# Stepwise substitution of a nanobody modelled against IbaG

The starting design was a nanobody (VHH) directed at the acid stress protein IbaG of Gammaproteobacteria. All structures and binding effects described here were inferred computationally, not observed.

Target sequence: MLGFASPCSSQLRTIPRLSNAVVSVNGMGMQVELIEQRLLEHFPSSDVKVNGDGSHFDVRVVSAAFLDLRAVKRQQLVYAAVNDWIKDGSLHAINIKALTPDEAQP

Starting design: QVQLQESGGGLVQPGGSLRLSCAASGFTFSILYMRWYRQAPGEEREFVAFIYVKIDIINYADSVKGRFTISRDNGKNTLYLQMNSLKPEDTAVYFCVAISRNDETSWGQGTQVTVSS

Predicted complex (target, then binder):
Amino acid sequence: MLGFASPCSSQLRTIPRLSNAVVSVNGMGMQVELIEQRLLEHFPSSDVKVNGDGSHFDVRVVSAAFLDLRAVKRQQLVYAAVNDWIKDGSLHAINIKALTPDEAQP
Amino acid sequence: QVQLQESGGGLVQPGGSLRLSCAASGFTFSILYMRWYRQAPGEEREFVAFIYVKIDIINYADSVKGRFTISRDNGKNTLYLQMNSLKPEDTAVYFCVAISRNDETSWGQGTQVTVSS
Repeated sequence: MLGFASPCSSQLRTIPRLSNAVVSVNGMGMQVELIEQRLLEHFPSSDVKVNGDGSHFDVRVVSAAFLDLRAVKRQQLVYAAVNDWIKDGSLHAINIKALTPDEAQP
Repeated sequence: QVQLQESGGGLVQPGGSLRLSCAASGFTFSILYMRWYRQAPGEEREFVAFIYVKIDIINYADSVKGRFTISRDNGKNTLYLQMNSLKPEDTAVYFCVAISRNDETSWGQGTQVTVSS
């Protein structure tokens, strides 16, 4: 415990500004959760699973939003949900499996 | 709570054009995507066109691609379907559909399009 090098307060609340949502770092589990949260926002009531190793992410989305859409259009919808992260380099590689509920049944 | 009202249907000769409108009201800020469907007498409902309203990702059924154009007016919450080069097989009731972020689906009442020689 080192005295008050900074007299900001007698309380030690030097909590660094945490910017996990705006800072892209490879290998952080928070990135998987952020992708999942973003996809659920754009595909409500969907089944979303995201796995990744920090450089490559596999994304599975099951949603009625994909009804009557060809695969390329489905991928465009998923890309649109995370496009800002793709453009700024936070999200480098993503493999998309976009299914309707009927297609996801065994 | 989204309400949809279609207009612009009618009788037209083959090769003619119509522009359908779908006015959305209520909680329109919650709409994620919109579609046009059609249903001819005795037929199952058929997909026509799709738009993802956030960035205008658009898709058409093969039977209408190149002839129909979906678009929207953000300022008026209105969806359009421009139908050109109409054929007798395009005769149907056309429905506007909105799907909201709470997964609520809203249907319009439909507008009749009749293409007859």

Residues are numbered sequentially along each chain, without an antibody numbering scheme.

In CDR1, Leu32 and Tyr33 rested on target Pro44 and Ala65, while Arg35 hydrogen-bonded to the backbone of target Ala65 and Leu67 and formed a salt bridge with target Asp68. CDR2 covered target His42, Leu69 and the helix carrying Lys73, Gln76, Leu77 and Ala80. Framework residues met the target's Asp68–Arg70 loop, and CDR3 reached target Ser45.

Each step altered the best nanobody so far, termed the reference.

## Step 1: p.Asn102Tyr

When p.Asn102Tyr was applied, predicted binding strengthened. Neither residue at this CDR3 position touched the target consistently, but neighbouring Asp103 gained a hydrogen bond to target Ser45, suggesting an indirect effect on the loop. The variant became the reference.

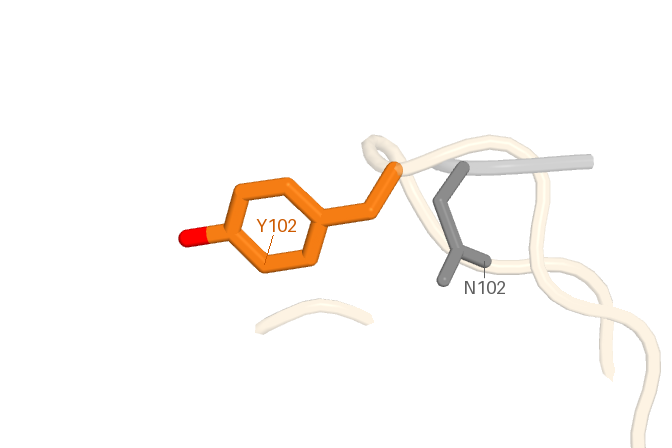
The p.Asn102Tyr site, with the old side chain gray and the new one orange; target residues, blue in the close-ups, are too distant to appear here. Each close-up shows one of several predicted models, with close polar atoms joined by dashes; some don't hold up in repeat predictions, and the text doesn't count them.

## Step 2: p.Tyr33Lys and p.Arg35Tyr

In the p.Tyr33Lys/p.Arg35Tyr variant, predicted recognition was far poorer, and no reliable binding mode emerged. Tyrosine could not reproduce the charge and backbone bonding of Arg35, and lysine brought a charge beside nonpolar target Ala65. Either could have contributed.

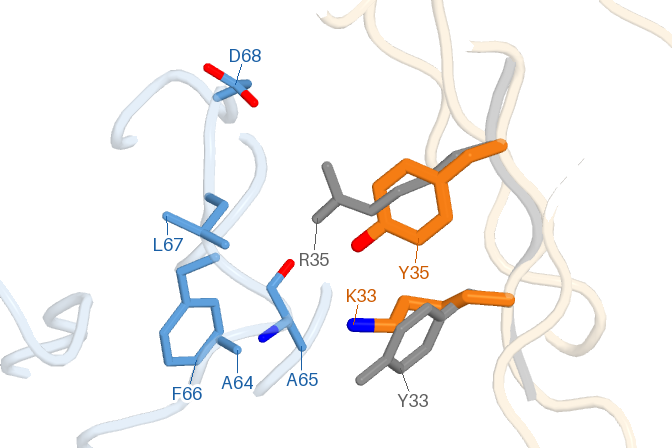
p.Arg35Tyr and p.Tyr33Lys, superimposed on the reference pose beside target Ala64–Asp68.

## Step 3: p.Leu32Asn and p.Arg35Leu

Relative to the reference, p.Leu32Asn with p.Arg35Leu made the modelled interaction much weaker, leaving the placement uncertain. These CDR1 changes probably mismatched both sites: polar asparagine replaced the leucine against target Pro44, and leucine lacked arginine's hydrogen-bond donors.

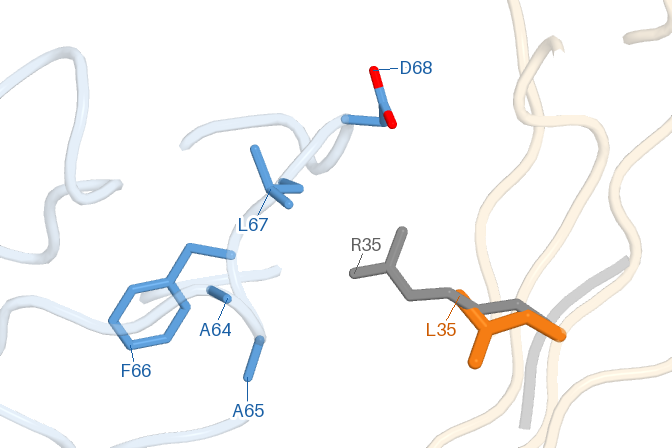
p.Arg35Leu, superimposed on the reference pose beside target Ala64–Asp68.

## Step 4: p.Tyr52Trp

When p.Tyr52Trp was introduced, predicted binding weakened sharply, and the nanobody could not be placed with confidence. Tyr52 in CDR2 had lain against target Leu77. This substitution alone sufficed for the loss, perhaps because the larger indole did not fit against the helix.

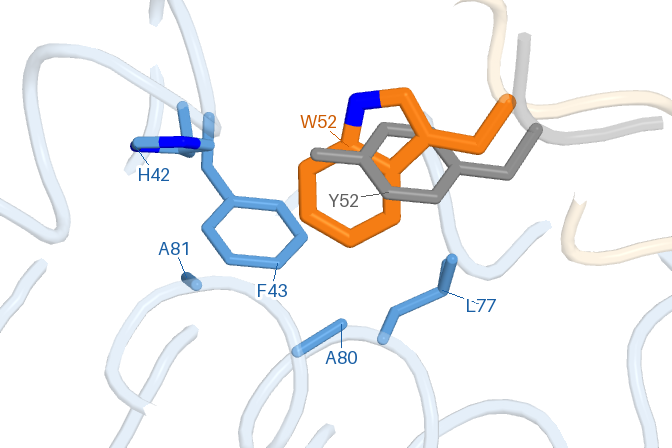
p.Tyr52Trp near target His42, Leu77 and Ala80.

## Step 5: p.Asn59Trp and p.Arg101Val

In the p.Asn59Trp/p.Arg101Val variant, computed recognition was much poorer, without a dependable pose. Asn59 had sat against target Leu69 and Lys73, hydrogen-bonding to target Arg70 and the Asp68 backbone, whereas Arg101 only grazed target Glu41 and Pro44. Crowding at position 59 was the likelier, though untested, cause.

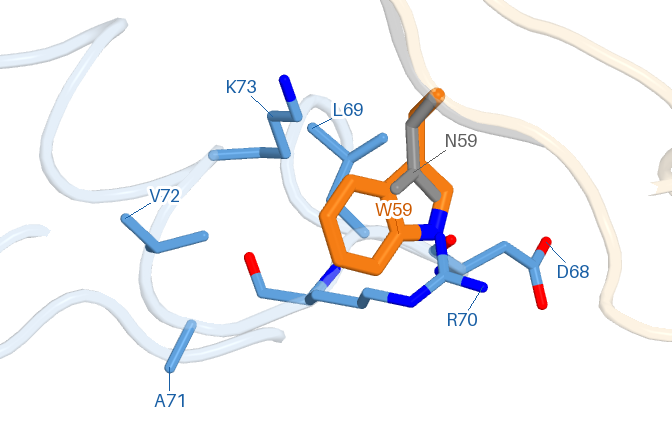
p.Asn59Trp, superimposed on the reference pose beside target Asp68–Lys73.

## Step 6: p.Ile57Glu and p.Asp103Gln

Compared with the reference, p.Ile57Glu with p.Asp103Gln made the predicted interaction far weaker, and the binding mode was unresolved. Glutamate put a charge where isoleucine had covered target Gln76 and Leu77, which may have been costly. Glutamine may also have disturbed the hydrogen bond from position 103 to target Ser45.

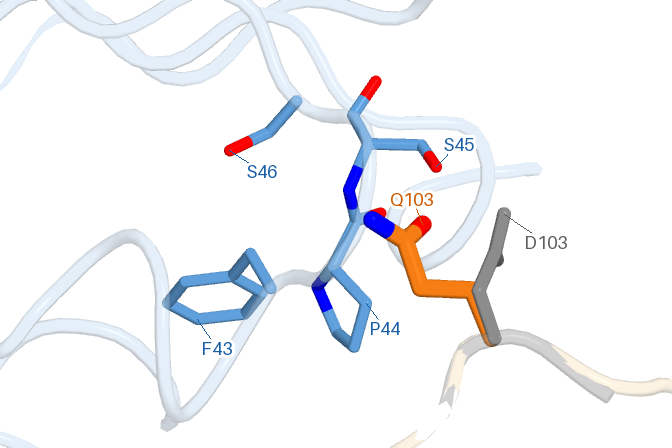
p.Asp103Gln, superimposed on the reference pose beside target Phe43–Ser46.

## Step 7: p.Ile57Met and p.Ser100Phe

When p.Ile57Met and p.Ser100Phe were applied, predicted binding weakened, with no reliable pose. Methionine remained hydrophobic but was more flexible than the isoleucine against target Leu77. Phenylalanine added bulk where serine had only brushed target Pro44. Their effects could not be separated.

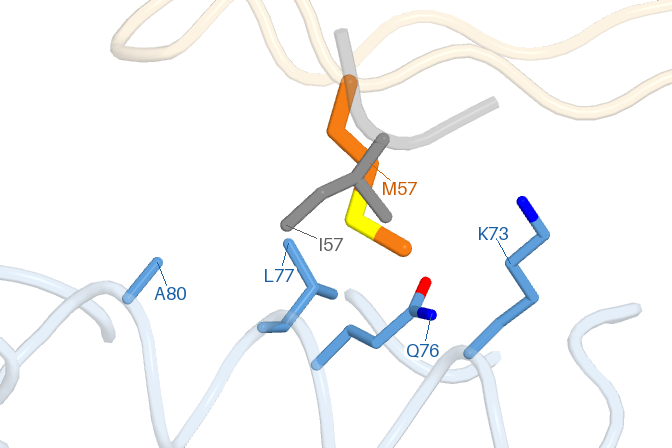
p.Ile57Met near target Lys73, Gln76, Leu77 and Ala80.

## Step 8: p.Tyr33Phe and p.Ile58Thr

In the p.Tyr33Phe/p.Ile58Thr variant, predicted recognition was essentially intact. Phe33 still met target Ala65 and added target Phe43, while Thr58 preserved the backbone hydrogen bond to target Lys73. New bonds from Tyr52 and Arg101 may have offset those lost by Asn59 and Asp103. The reference was retained.

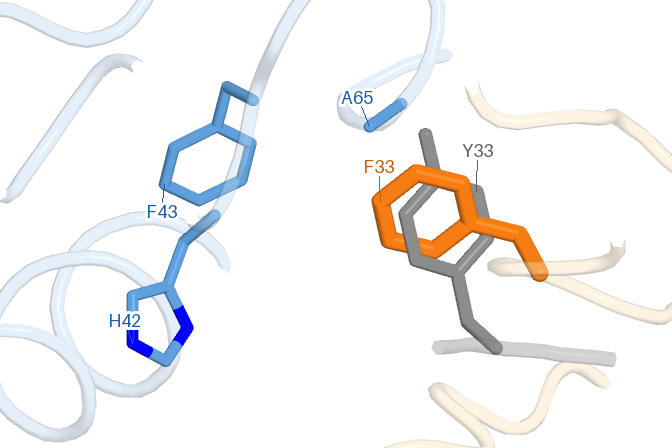
p.Tyr33Phe near target His42, Phe43 and Ala65.

## Step 9: p.Tyr33Gln and p.Arg35Asn

Relative to the reference, p.Tyr33Gln with p.Arg35Asn made the computed interaction much weaker, and no convincing complex resulted. Although polar, asparagine was probably too short to replace arginine at the backbone of target Ala65 and Leu67. The aromatic contact with target Ala65 was removed as well.

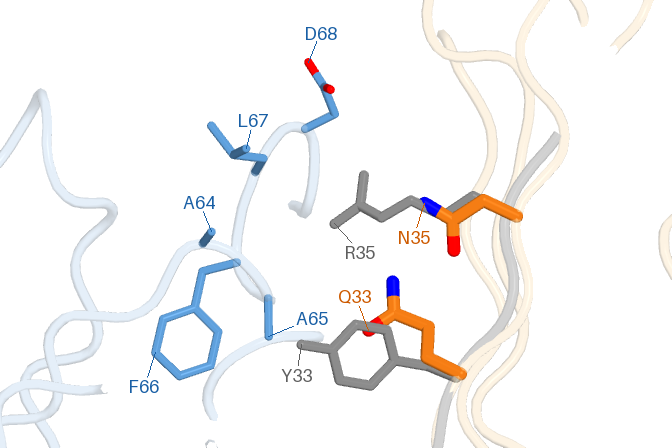
p.Arg35Asn and p.Tyr33Gln, superimposed on the reference pose beside target Ala64–Asp68.

## Step 10: p.Leu32Tyr and p.Ile99Leu

When p.Leu32Tyr and p.Ile99Leu were combined, predicted binding strengthened. Tyr32 kept target Pro44, reached target His42 and hydrogen-bonded to the target Glu41 backbone. Leu99 in CDR3 met target Ala64, whereas isoleucine had made no steady contact. Tyr52 also bonded to target His42. This broader coverage apparently outweighed losing the Arg35 salt bridge and hydrogen bonds from Asn59 and Asp103. Both substitutions were carried forward.

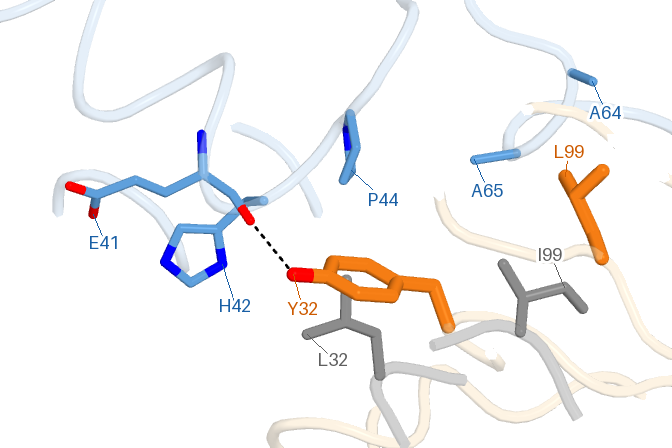
p.Leu32Tyr and p.Ile99Leu near target Glu41, His42, Pro44, Ala64 and Ala65.

## Step 11: p.Tyr52His and p.Lys54Asn

In the p.Tyr52His/p.Lys54Asn variant, modelled recognition was far poorer, and the pose was uncertain. Tyr52 had bridged target His42 and Leu77, a span the shorter histidine probably could not cover. Lys54 had been only marginally engaged with target Glu41 and His42, although its replacement may have contributed.

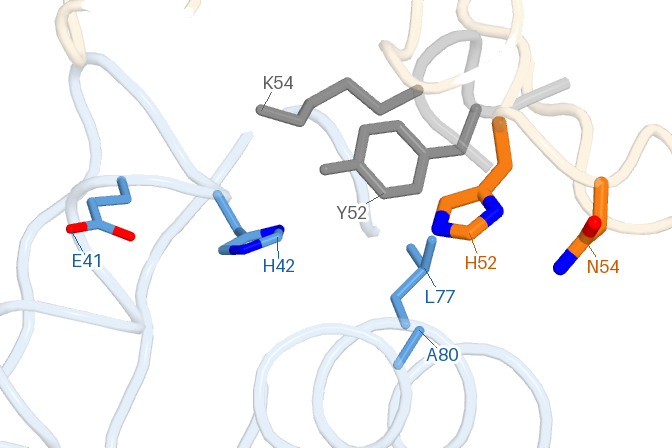
p.Tyr52His and p.Lys54Asn near target Glu41, His42, Leu77 and Ala80.

## Step 12: p.Ile58Val and p.Tyr102Ala

Compared with the reference, p.Ile58Val with p.Tyr102Ala made the predicted interaction much weaker. Val58 lost the backbone hydrogen bond to target Lys73, while Ala102, like tyrosine, merely skimmed target Ser45. These small contact changes did not fully explain the loss, and altered loop conformations were possible.

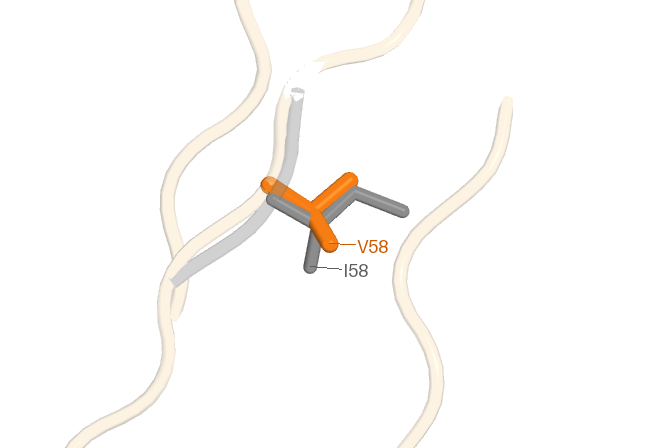
p.Ile58Val, with no target residue near enough to be drawn.

## Step 13: p.Ile55Leu and p.Ile58Thr

When p.Ile55Leu and p.Ile58Thr were applied, predicted binding strengthened greatly. Leu55 kept target Ala80 and extended to target His42, while Thr58 maintained the backbone bond to target Lys73. Leucine's different branching may have improved the fit, particularly as Thr58 had accompanied no gain in step 8, but neither change was tested alone. The variant became the reference.

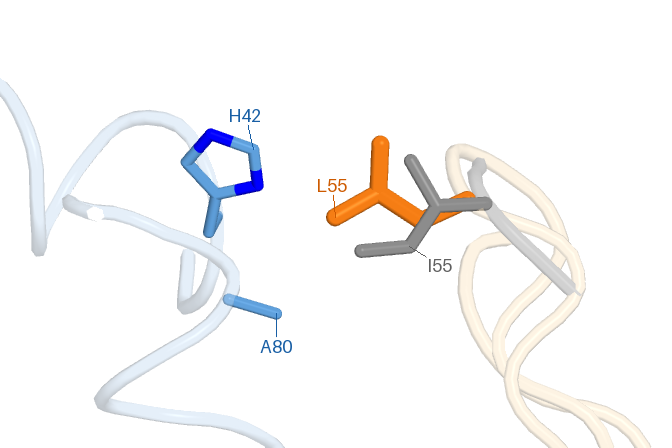
p.Ile55Leu near target His42 and Ala80.

## Step 14: p.Tyr33Val and p.Val53Leu

In the p.Tyr33Val/p.Val53Leu variant, predicted recognition was better. Val33 gave up tyrosine's bond to the target His42 backbone and scarcely reached target Ala65; position 53 still made no steady contact. The smaller valine may have let its neighbours resettle: Tyr52 took over that bond, Arg35 bonded to the target Ala64 backbone, and Tyr32 traded target Glu41 and His42 for Ala65. Leu55 also left target His42. Both substitutions were kept.

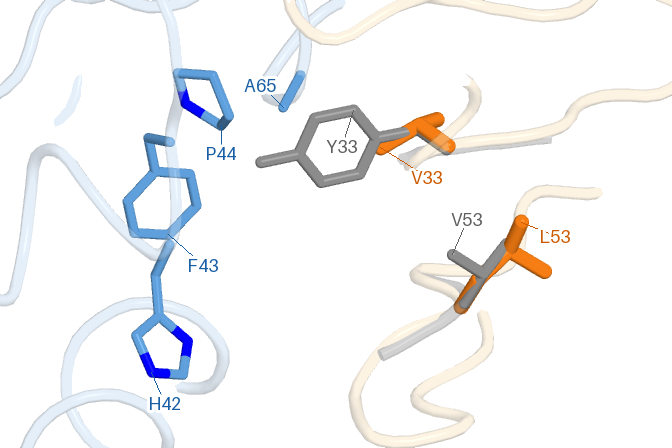
p.Tyr33Val and p.Val53Leu near target His42, Phe43, Pro44 and Ala65.

## Step 15: p.Tyr32Arg and p.Phe50Asn

Relative to the reference, p.Tyr32Arg with p.Phe50Asn made the modelled interaction far weaker, with no trustworthy placement. Tyr32 had covered target Pro44 and Ala65, and Phe50 had covered target Leu69 and Leu77. Charged or polar replacements presumably suited these nonpolar surfaces poorly.

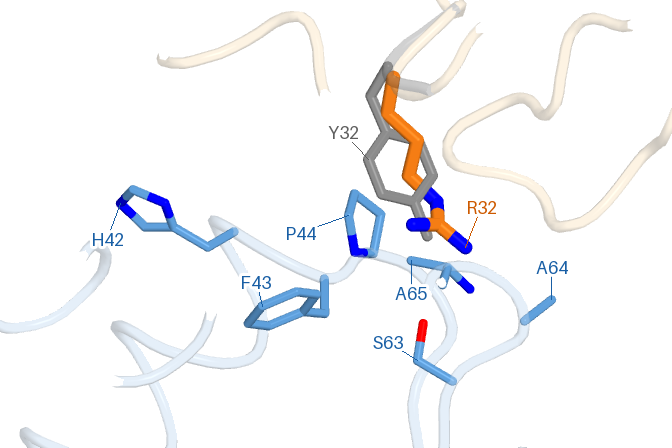
p.Tyr32Arg, superimposed on the reference pose near target His42–Pro44 and Ser63–Ala65.

## Step 16: p.Val33Phe and p.Arg35Asn

When p.Val33Phe and p.Arg35Asn were introduced, predicted binding fell steeply, and the pose became unreliable. Phe33 had been tolerated in step 8, albeit in an earlier background. Suspicion therefore fell mainly on losing the Arg35 bonds to the backbone of target Ala64, Ala65 and Leu67.

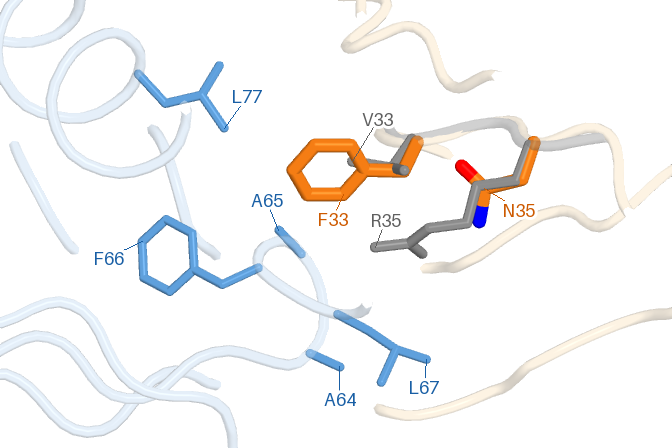
p.Arg35Asn and p.Val33Phe, superimposed on the reference pose near target Ala64–Leu67 and Leu77.

## Step 17: p.Asn59Tyr and p.Leu99Ile

In the p.Asn59Tyr/p.Leu99Ile variant, computed recognition was much poorer. Tyr59 added hydrogen bonds to the backbone of target Lys73 and Leu77, but Thr58 lost its bond, and framework Lys65 approached the like-charged target Lys73. Ile99 kept target Ala64 but lost Ala65. The new bonds apparently did not compensate.

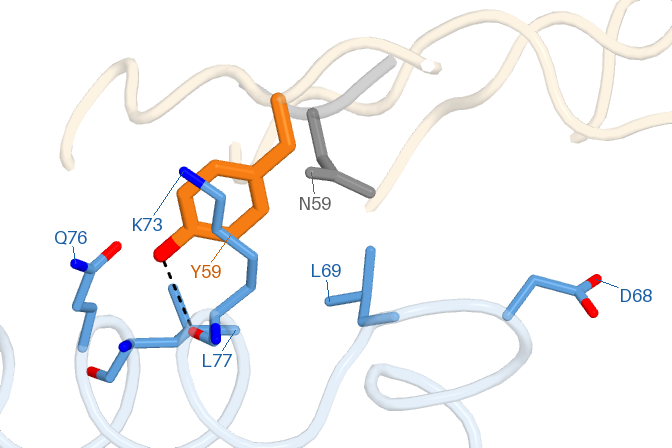
p.Asn59Tyr near target Asp68, Leu69, Lys73, Gln76 and Leu77.

## Resulting design

The best design was the step 14 variant, carrying p.Leu32Tyr, p.Tyr33Val, p.Val53Leu, p.Ile55Leu, p.Ile58Thr, p.Ile99Leu and p.Asn102Tyr. Its interface was confidently modelled, and its predicted binding was far better than that of the starting design.

Final sequence: QVQLQESGGGLVQPGGSLRLSCAASGFTFSIYVMRWYRQAPGEEREFVAFIYLKLDITNYADSVKGRFTISRDNGKNTLYLQMNSLKPEDTAVYFCVALSRYDETSWGQGTQVTVSS

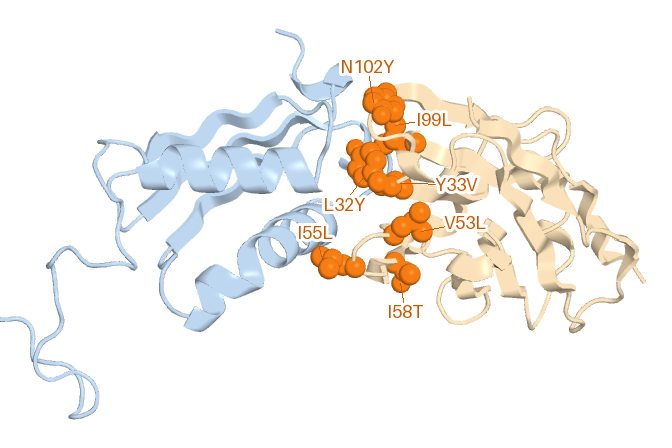
The final complex, with the target pale blue, the nanobody pale orange and the side chains differing from the start as orange spheres.

## What IbaG favoured in a binder

The predictions favoured nonpolar cover over the target's hydrophobic surfaces: Phe50, Tyr52 and Ile57 on target Leu77, Leu55 on target Ala80, and Tyr32 and Leu99 across target Pro44, Ala64 and Ala65. At position 52, tyrosine also supplied hydrogen bonds to target His42, and tryptophan was disfavoured.

Polar anchors completed the modelled interface. Arg35 provided long-reaching donors for the target backbone, which appeared to matter more than its salt bridge. Every variant lacking it fared far worse, although each carried another substitution. The residue 58 backbone held target Lys73, and framework Tyr37 and Asp62 engaged target Asp68 and Arg70, respectively.

Position 33 accepted tyrosine, phenylalanine or valine, and tyrosine was preferred to asparagine at the peripheral position 102. With the caveat that most substitutions were paired, the predictions argued against replacing Arg35 or Tyr52, placing aromatic bulk at position 59, or introducing charged or small polar side chains at positions 32, 50 and 57.